# Editing a nanobody against a muconolactone Delta-isomerase family protein

The target is a muconolactone Delta-isomerase family protein from Aurantimicrobium.

Target sequence: MSEFMVISTFKPGTDMSDVMKVVEEEKLKVKELQAAGRMGQIFLAVPQGKVFINLDAEDAVAAEAAVKELPMSAWWDLEVFTLSGKA

Starting nanobody, numbered sequentially along the chain: QVQLVESGGGLVQAGGSLRLSCAASGFTDSINMLAWYRQAPGKEREWVAAILVLYGIPRYADSVKGRFTISRDNAKNTVYLQMNSLKPEDTAVYYCNVAAADRGGRTYDYWGQGTQVTVSA

Co-folded model of the target and the binder:
């Protein structure tokens, strides 16, 4: 298991009325993944419109796949970073 | 009883500014989204701006990006729309919209009565 940070940004032109339809499912999936220990803390960069998702996973592909379980990921561009340590 | 009351509309010259307010009361359920829509005469209602409450992310229609800012007052269930650099094409009735969910996850929308914004050349 390694630690990752996945940075999620809504794609340009995303229709928020479509996103609103899945908010309840998103809430439940976030809680489920956190309770299972598959998703850690979520950090919000509100002015920049970015969501930072901390995860433990086997590799970067598994980390990305876990974020893609979130319904809103259908409208996200994802960047995956392996975390090598803390300063 | 849920109520949404818009205010702050009016007549303004092009290039001017207005600040719309939406006072929300009577909500017992989770608020998922706070939004503004507008409807010009003879046109369909269109989305203007929204706050996705779960992640606090504001989003804007392309036609208003850089000119309009949506915000909320954390202490009051009040959402604002700051409208700068107004254009005649912004003339419309502006509606406050709240999307909420009950404890069982059922979702529903609430709408205000609207406030008129008129931008003269």
């Amino acid at each position: 298991m390694s630690e990752f940070m996945v940075i999620s940004t809504f794609k340009p032109g995303t229709d928020m009325s479509d996103v609103m339809k899945v908010v309840e499912e998103e809430k439940l999936k976030v809680k489920e993944l956190q309770a299972a220990g598959r998703m850690g803390q979520i950090f919000l960069a509100v002015p920049q419109g970015k969501v930072f998702i901390n995860l433990d996973a086997e590799d970067a592909v598994a980390a990305e796949a876990a974020v893609k379980e979130l319904p809103m990921s259908a409208w996200w561009d994802l960047e995956v970073f392996t975390l090598s340590g803390k300063a | 009883q849920v109520q949404l009351v818009e205010s702050g509309g009016g007549l303004v010259q092009a290039g001017g500014s207005l600040r719309l307010s939406c006072a929300a009361s009577g909500f017992t359920d989770s608020i998922n989204m706070l939004a503004w829509y507008r409807q010009a005469p003879g046109k369909e209602r269109e989305w203007v701006a929204a706050i996705l409450v779960l992640y606090g992310i504001p989003r804007y229609a392309d036609s208003v990006k850089g000119r309009f800012t949506i915000s909320r007052d954390n202490a009051k269930n009040t959402v604002y729309l700051q409208m700068n650099s107004l254009k005649p094409e912004d003339t419309a009735v502006y509606y406050c919209n709240v999307a909420a969910a009950d404890r069982g996850g059922r979702t529903y929308d609430y709408w205000g009565q609207g406030t008129q914004v008129t931008v003269s050349a």

All structures and binding changes here are computed, reflecting how a prediction model rates each variant's interface, and none is measured.

## The binding loops and the target's helices

In the starting nanobody, Ile57 in CDR2 rests on target Phe10, and Gly105 in CDR3 grazes target Glu24. Would dropping Ile57→Val + Gly105→Tyr from the panel mean missing a better binder? No, predicted binding declines, and the starting design remains the incumbent. The model cannot place this variant confidently. Valine may be too short for Phe10, or tyrosine may crowd the loop.

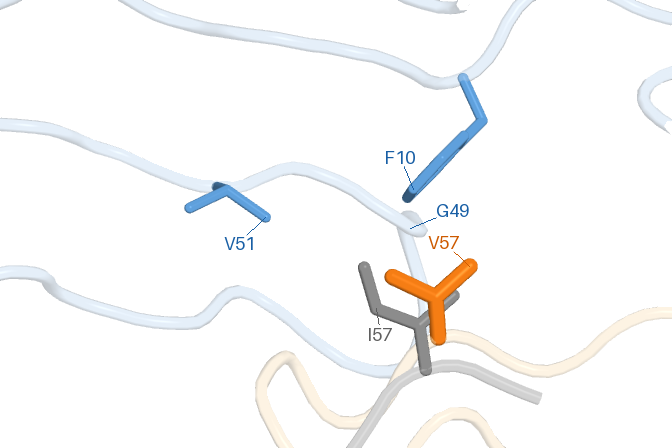
Ile57→Val near target Phe10, Gly49 and Val51, with the old side chain gray, the new one orange and target residues blue. Dashes in these pictures mark polar contacts in a single prediction; some don't hold up in repeat predictions, and the text doesn't count them.

Ser30 in CDR1 brushes target Lys27. Tyr55 in CDR2 hydrogen-bonds to target Glu26 and packs against it and the target's Leu44, Val51, Met72 and Trp76. Does Ser30→Tyr + Tyr55→Leu leave predicted binding unchanged? No, it falls sharply, with no reliable pose. Leucine lacks both ring and hydroxyl, which makes it the likelier cause, though the edits are tested together.

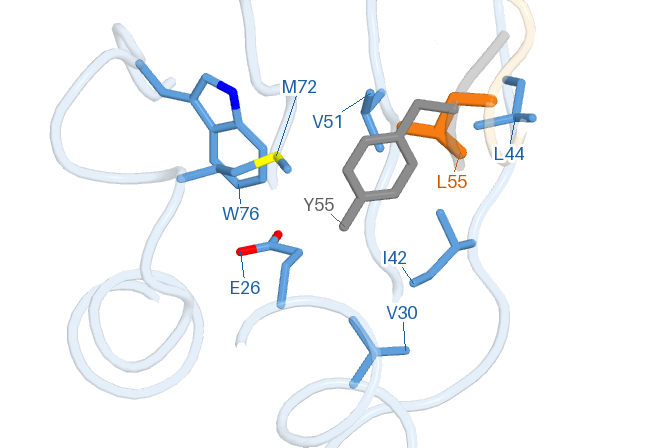
Tyr55→Leu, overlaid on the earlier pose, among target Glu26, Leu44, Val51, Met72 and Trp76.

Leu54 in CDR2 lies against the target's helical Glu26 and Lys27. Does Ser30→Tyr + Leu54→Gln, which again replaces the serine near Lys27, improve binding, or is it a liability? It is a large predicted liability, and the pose is uncertain. Glutamine may cover the carbon stems of those charged residues poorly, but Tyr30, shared with the previous variant, could also be responsible.

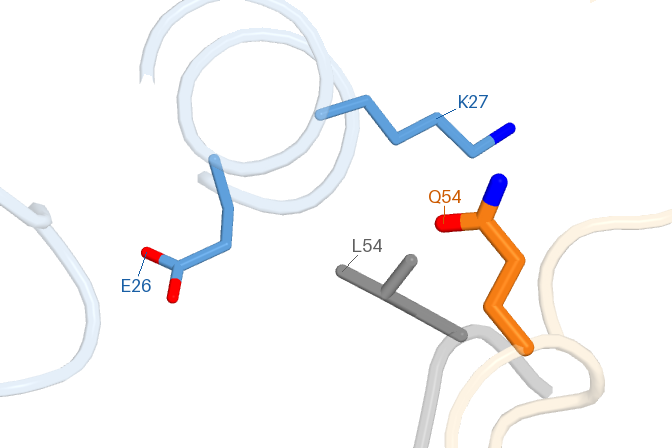
Leu54→Gln, overlaid on the earlier pose, beside target Glu26 and Lys27.

Asn32 in CDR1 touches target Val23 and hydrogen-bonds to target Glu24 and Lys27, while Tyr55 sits in its largely hydrophobic pocket. Would skipping Asn32→Gln + Tyr55→Trp cost us a better binder? No, modelled binding is far worse, and no trustworthy pose emerges. Both side chains grow, so the amide may overshoot its partners or the indole may overfill the pocket.

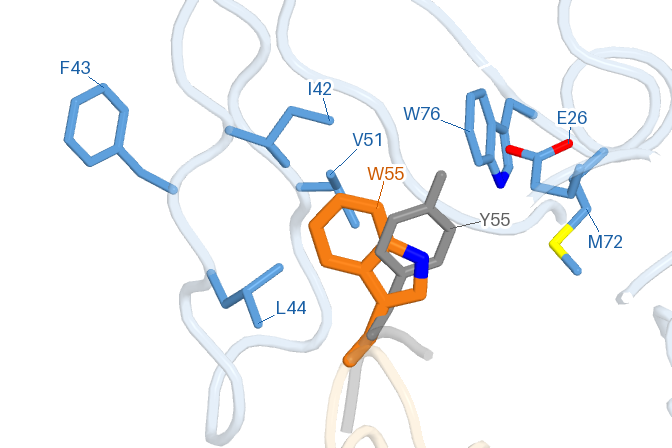
Tyr55→Trp, overlaid on the earlier pose, among target Glu26, Leu44, Val51, Met72 and Trp76.

Ala101 in CDR3 sits against target Glu24. Is predicted binding the same after Ala101→Arg? No, it drops steeply, and the model finds no convincing placement. A salt bridge looks plausible on paper, but this spot probably has room only for a small side chain.

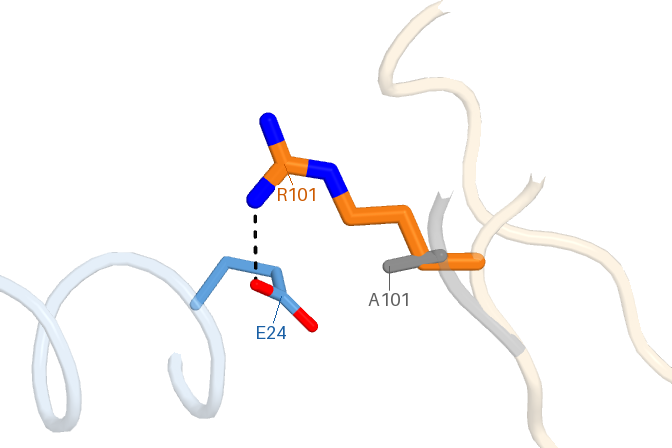
Ala101→Arg beside target Glu24.

## CDR2 and its neighbors

Tyr55 offers target Glu26 a hydroxyl and the surrounding pocket a ring. Does Tyr55→Asn help or hurt? It hurts predicted binding badly and leaves the pose in doubt. Asparagine can hydrogen-bond, but it is probably too short and polar to fill the space between the target's Leu44, Val51, Met72 and Trp76.

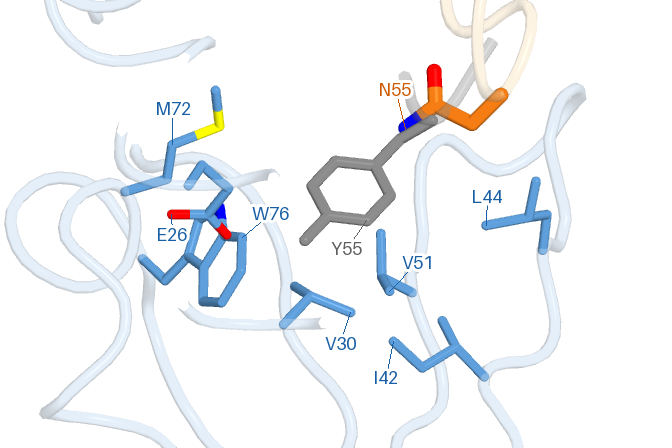
Tyr55→Asn, overlaid on the earlier pose, among target Glu26, Leu44, Val51, Met72 and Trp76.

Tyr55→Phe keeps the ring and removes only the hydroxyl that meets target Glu26. Would passing it over mean missing a better binder? No, expected binding is much weaker, again without a dependable pose. Together with the asparagine result, this suggests that the pocket needs a ring and a hydrogen-bonding group in the same side chain.

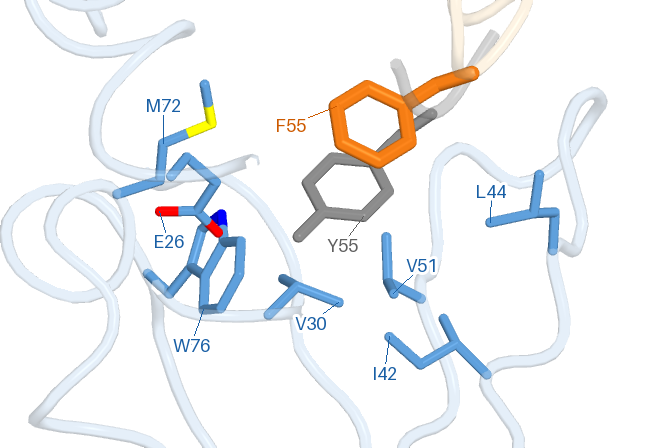
Tyr55→Phe, overlaid on the earlier pose, among target Glu26, Leu44, Val51, Met72 and Trp76.

Leu54 leans on target Glu26 and Lys27. Arg59, also in CDR2, lies against target Phe10 and Met16 and hydrogen-bonds to the backbone of target Lys11. Does Leu54→Met + Arg59→Tyr leave predicted binding where it was? No, it goes up, and this variant becomes the incumbent. Met54 keeps leucine's partners, while Tyr59 gives up the hydrogen bond, retains Phe10 and Met16, and adds target Thr14. Methionine's flexibility or the ring's broad face could explain the gain.

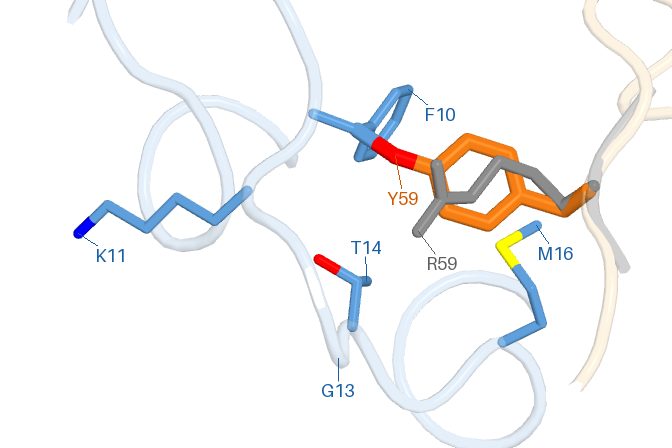
Arg59→Tyr near target Phe10, Lys11, Thr14 and Met16.

With Met54 next door, Tyr55 still occupies its pocket and bonds to target Glu26. Is Tyr55→Phe an improvement or a liability in this setting? It is a severe predicted liability, with no credible pose. The same outcome in both backgrounds strengthens the inference that the hydroxyl helps anchor the nanobody.

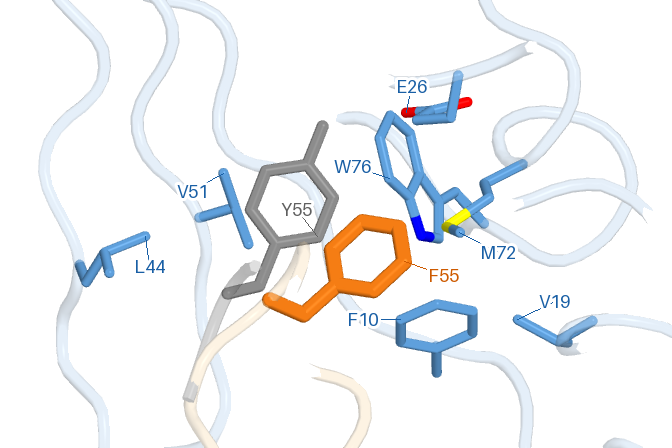
Tyr55→Phe, overlaid on the earlier pose, among target Phe10, Glu26, Leu44, Met72 and Trp76.

Asn32 bonds to target Glu24 and Lys27, and Gly56 in CDR2 only skims target Val46. If we set aside Asn32→Leu + Gly56→Glu, do we miss a better binder? No, computed binding declines greatly, and the placement is unreliable. Leucine cannot make asparagine's hydrogen bonds, and glutamate brings charge toward a hydrophobic patch. Either could be costly.

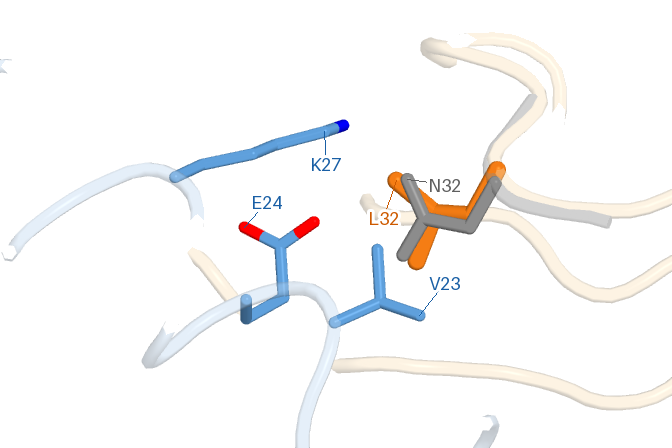
Asn32→Leu, overlaid on the earlier pose, beside target Val23, Glu24 and Lys27.

Leu52 in CDR2 nestles against target Phe10 and Met72, and Ala99 in CDR3 touches target Met20. Does predicted binding hold steady with Leu52→Arg + Ala99→Gly? No, it plunges, and the model settles on no clear pose. Burying a charge among hydrophobic residues is the likelier problem, although glycine also removes the methyl group facing Met20.

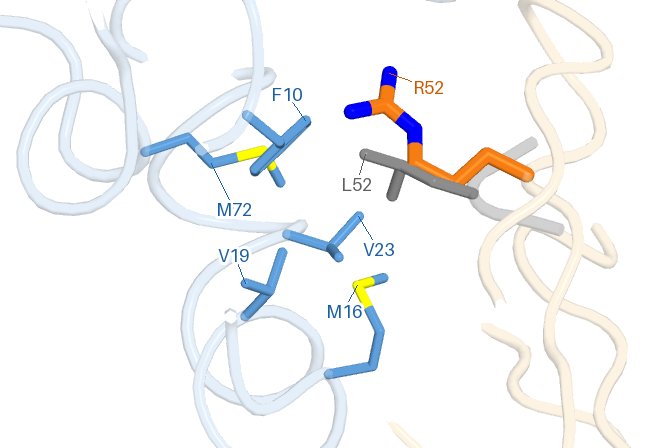
Leu52→Arg, overlaid on the earlier pose, near target Phe10, Met16, Val19, Val23 and Met72.

Gly56 has no side chain and hardly reaches target Val46. Does Gly56→Gln strengthen binding or weaken it? It strengthens predicted binding, and the edit joins Met54 and Tyr59 in the incumbent. Gln56 packs against target Leu44, and the nanobody's Leu52 regains contact with target Met16. A neutral side chain seems to fill unused space over the target's strand.

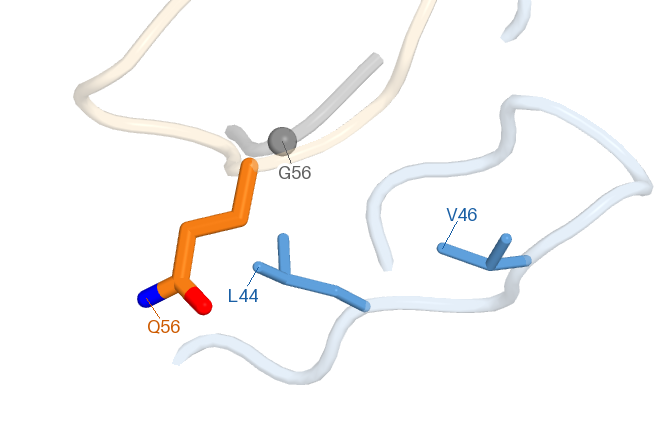
Gly56→Gln beside target Leu44 and Val46.

## Around target Phe10, Met16 and Met20

Tyr59 now rests on target Phe10 and Met16, while Asp109 in CDR3 makes only glancing contact with target Met20. Would dropping Tyr59→Arg + Asp109→Asn mean missing a better binder? Yes, it is predicted to bind better and becomes the incumbent. Arg59 keeps both partners and restores the bond to the backbone of target Lys11, and Asn109 settles against Met20. The nanobody's Ile57 also trades target Gly49 for Phe10. The recovered bond may help, as may removing a charge beside methionine, but neither edit is tested alone.

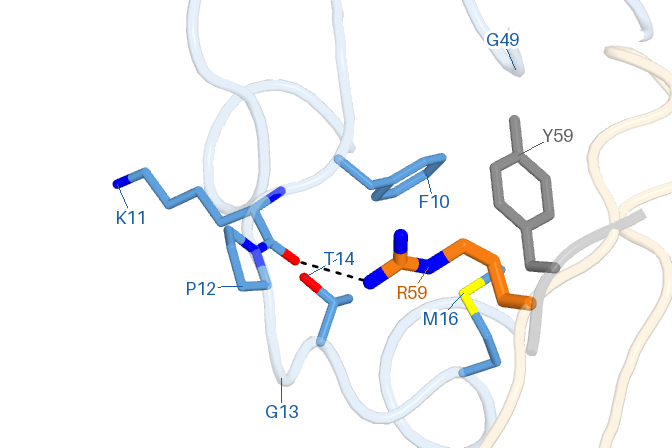
Tyr59→Arg near target Phe10, Lys11, Thr14 and Met16.

Ala50 in CDR2 packs against target Met16, and Gly105 lies just within reach of target Glu24. Does Ala50→Asn + Gly105→Pro leave modelled binding unchanged? No, it goes down a long way. Asn50 scarcely meets Met16, and Pro105 has no consistent target contact. The framework's Trp47 loses target Asp15 and Met16, and Arg59 loses target Phe10. New contacts, including an Arg59 bond to the backbone of target Thr14, do not compensate. A larger, polar residue may disturb the packing around Met16, though proline could also distort CDR3.

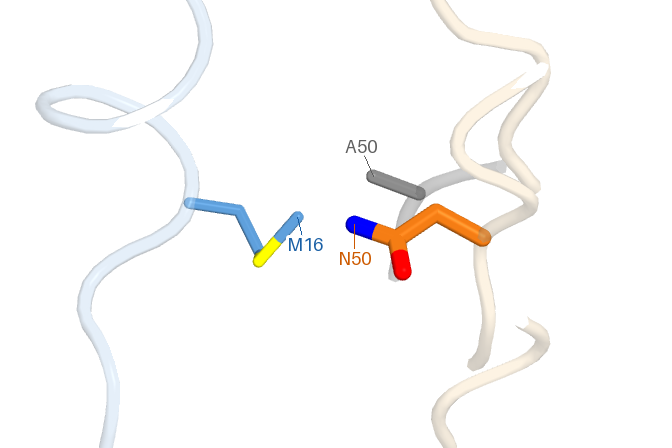
Ala50→Asn beside target Met16.

## The CDR1 edge and the CDR2 core

Ser30 lightly touches target Lys27. Does Ser30→Asp improve binding, or is it a liability? Neither, as predicted binding is about the same, and the incumbent keeps serine. Asp30 remains on the fringe of Lys27, and Tyr55 loses a contact with target Ile42. Opposite charges probably gain little when they hardly meet.

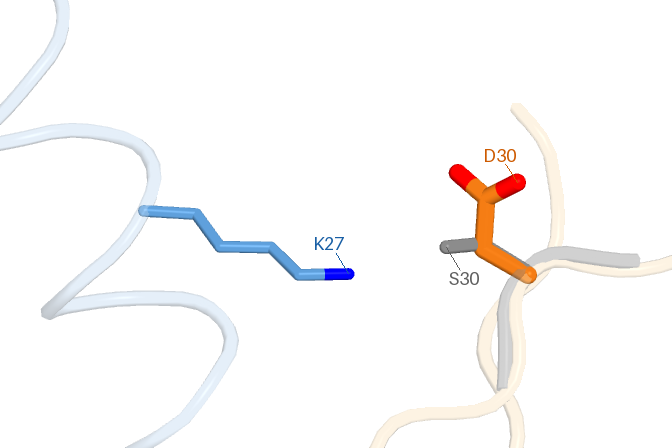
Ser30→Asp beside target Lys27.

Leu52 fits against target Phe10, Met16 and Met72, with Gly105 still skirting target Glu24. Would leaving out Leu52→Phe + Gly105→Ile forfeit a better binder? No, predicted binding is far poorer, and the pose cannot be trusted. The ring may be too bulky for leucine's niche. However, every variant replacing Gly105 has lost ground, so CDR3 may need that glycine's flexibility.

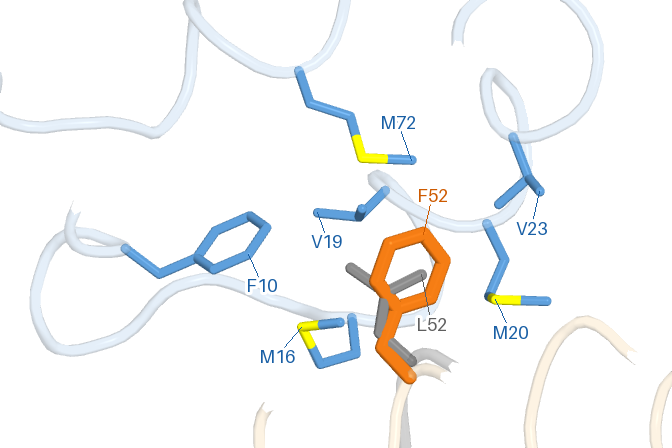
Leu52→Phe near target Phe10, Met16, Val19, Met20, Val23 and Met72.

Tyr55 bonds to target Glu26 within the pocket formed by Ile42, Leu44, Val51, Met72 and Trp76, and Ile57 contacts target Phe10 and Val51. Is expected binding unaffected by Tyr55→Ile + Ile57→Leu? No, it falls heavily, and the nanobody adopts a different pose. Ile55 lies against target Val22 and Glu25, while Leu57 just brushes Val22. Losing the tyrosine anchor probably releases the loop, though the second edit may contribute.

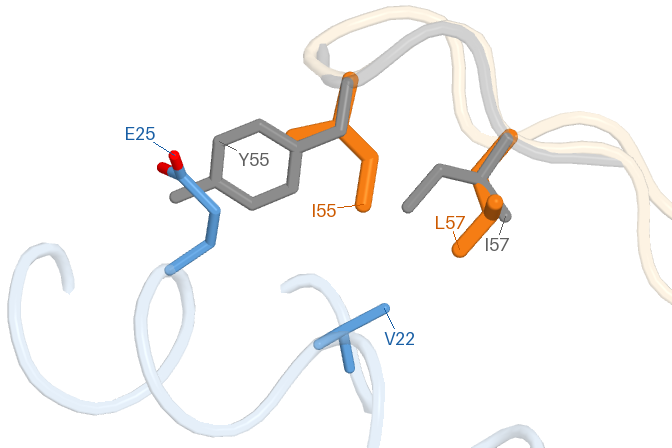
Tyr55→Ile + Ile57→Leu near target Val22 and Glu25, with the old binder laid onto the new pose.

## What this target wants from a binder

The best design is the last incumbent, which carries Leu54→Met + Gly56→Gln + Asp109→Asn and has its original Arg59 back. It is predicted to bind far better than the start, with a confidently modelled interface.

Final nanobody: QVQLVESGGGLVQAGGSLRLSCAASGFTDSINMLAWYRQAPGKEREWVAAILVMYQIPRYADSVKGRFTISRDNAKNTVYLQMNSLKPEDTAVYYCNVAAADRGGRTYNYWGQGTQVTVSA

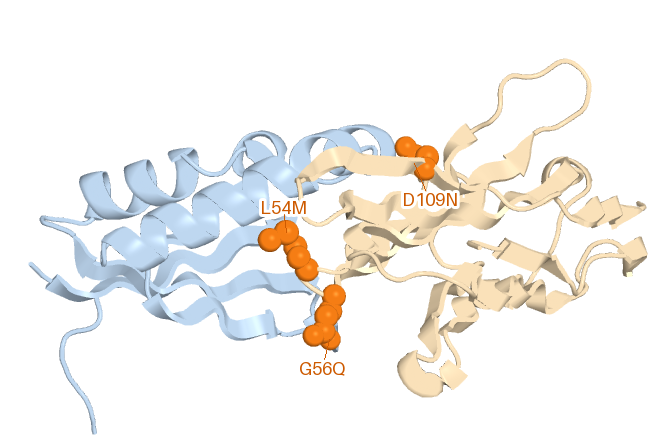
The final complex, with the target pale blue, the nanobody pale orange and side chains that differ from the start as orange spheres.

Above all, the predictions favor tyrosine at nanobody position 55, with its ring in the hydrophobic pocket and its hydroxyl on target Glu26. Even phenylalanine falls far short.

Around it, they favor medium-sized hydrophobic residues: Leu52 and Ile57 at target Phe10, and Met54 along target Glu26 and Lys27. Neutral Gln56, over target Leu44 and Val46, is the only gain shown by a single edit. Arg59 reaching the backbone of target Lys11 and Asn109 against target Met20 are favored as a pair. Asn32 supplies a short amide for target Glu24 and Lys27.

The predictions also favor small residues at nanobody positions 50, 99, 101 and 105, though only Ala101 is tested alone. They argue against replacing Tyr55, putting arginine at 101 and, less certainly, adding charge or bulk at 52. A nearby opposite charge on the target is not enough to justify an edit, and the packing has to suit it too.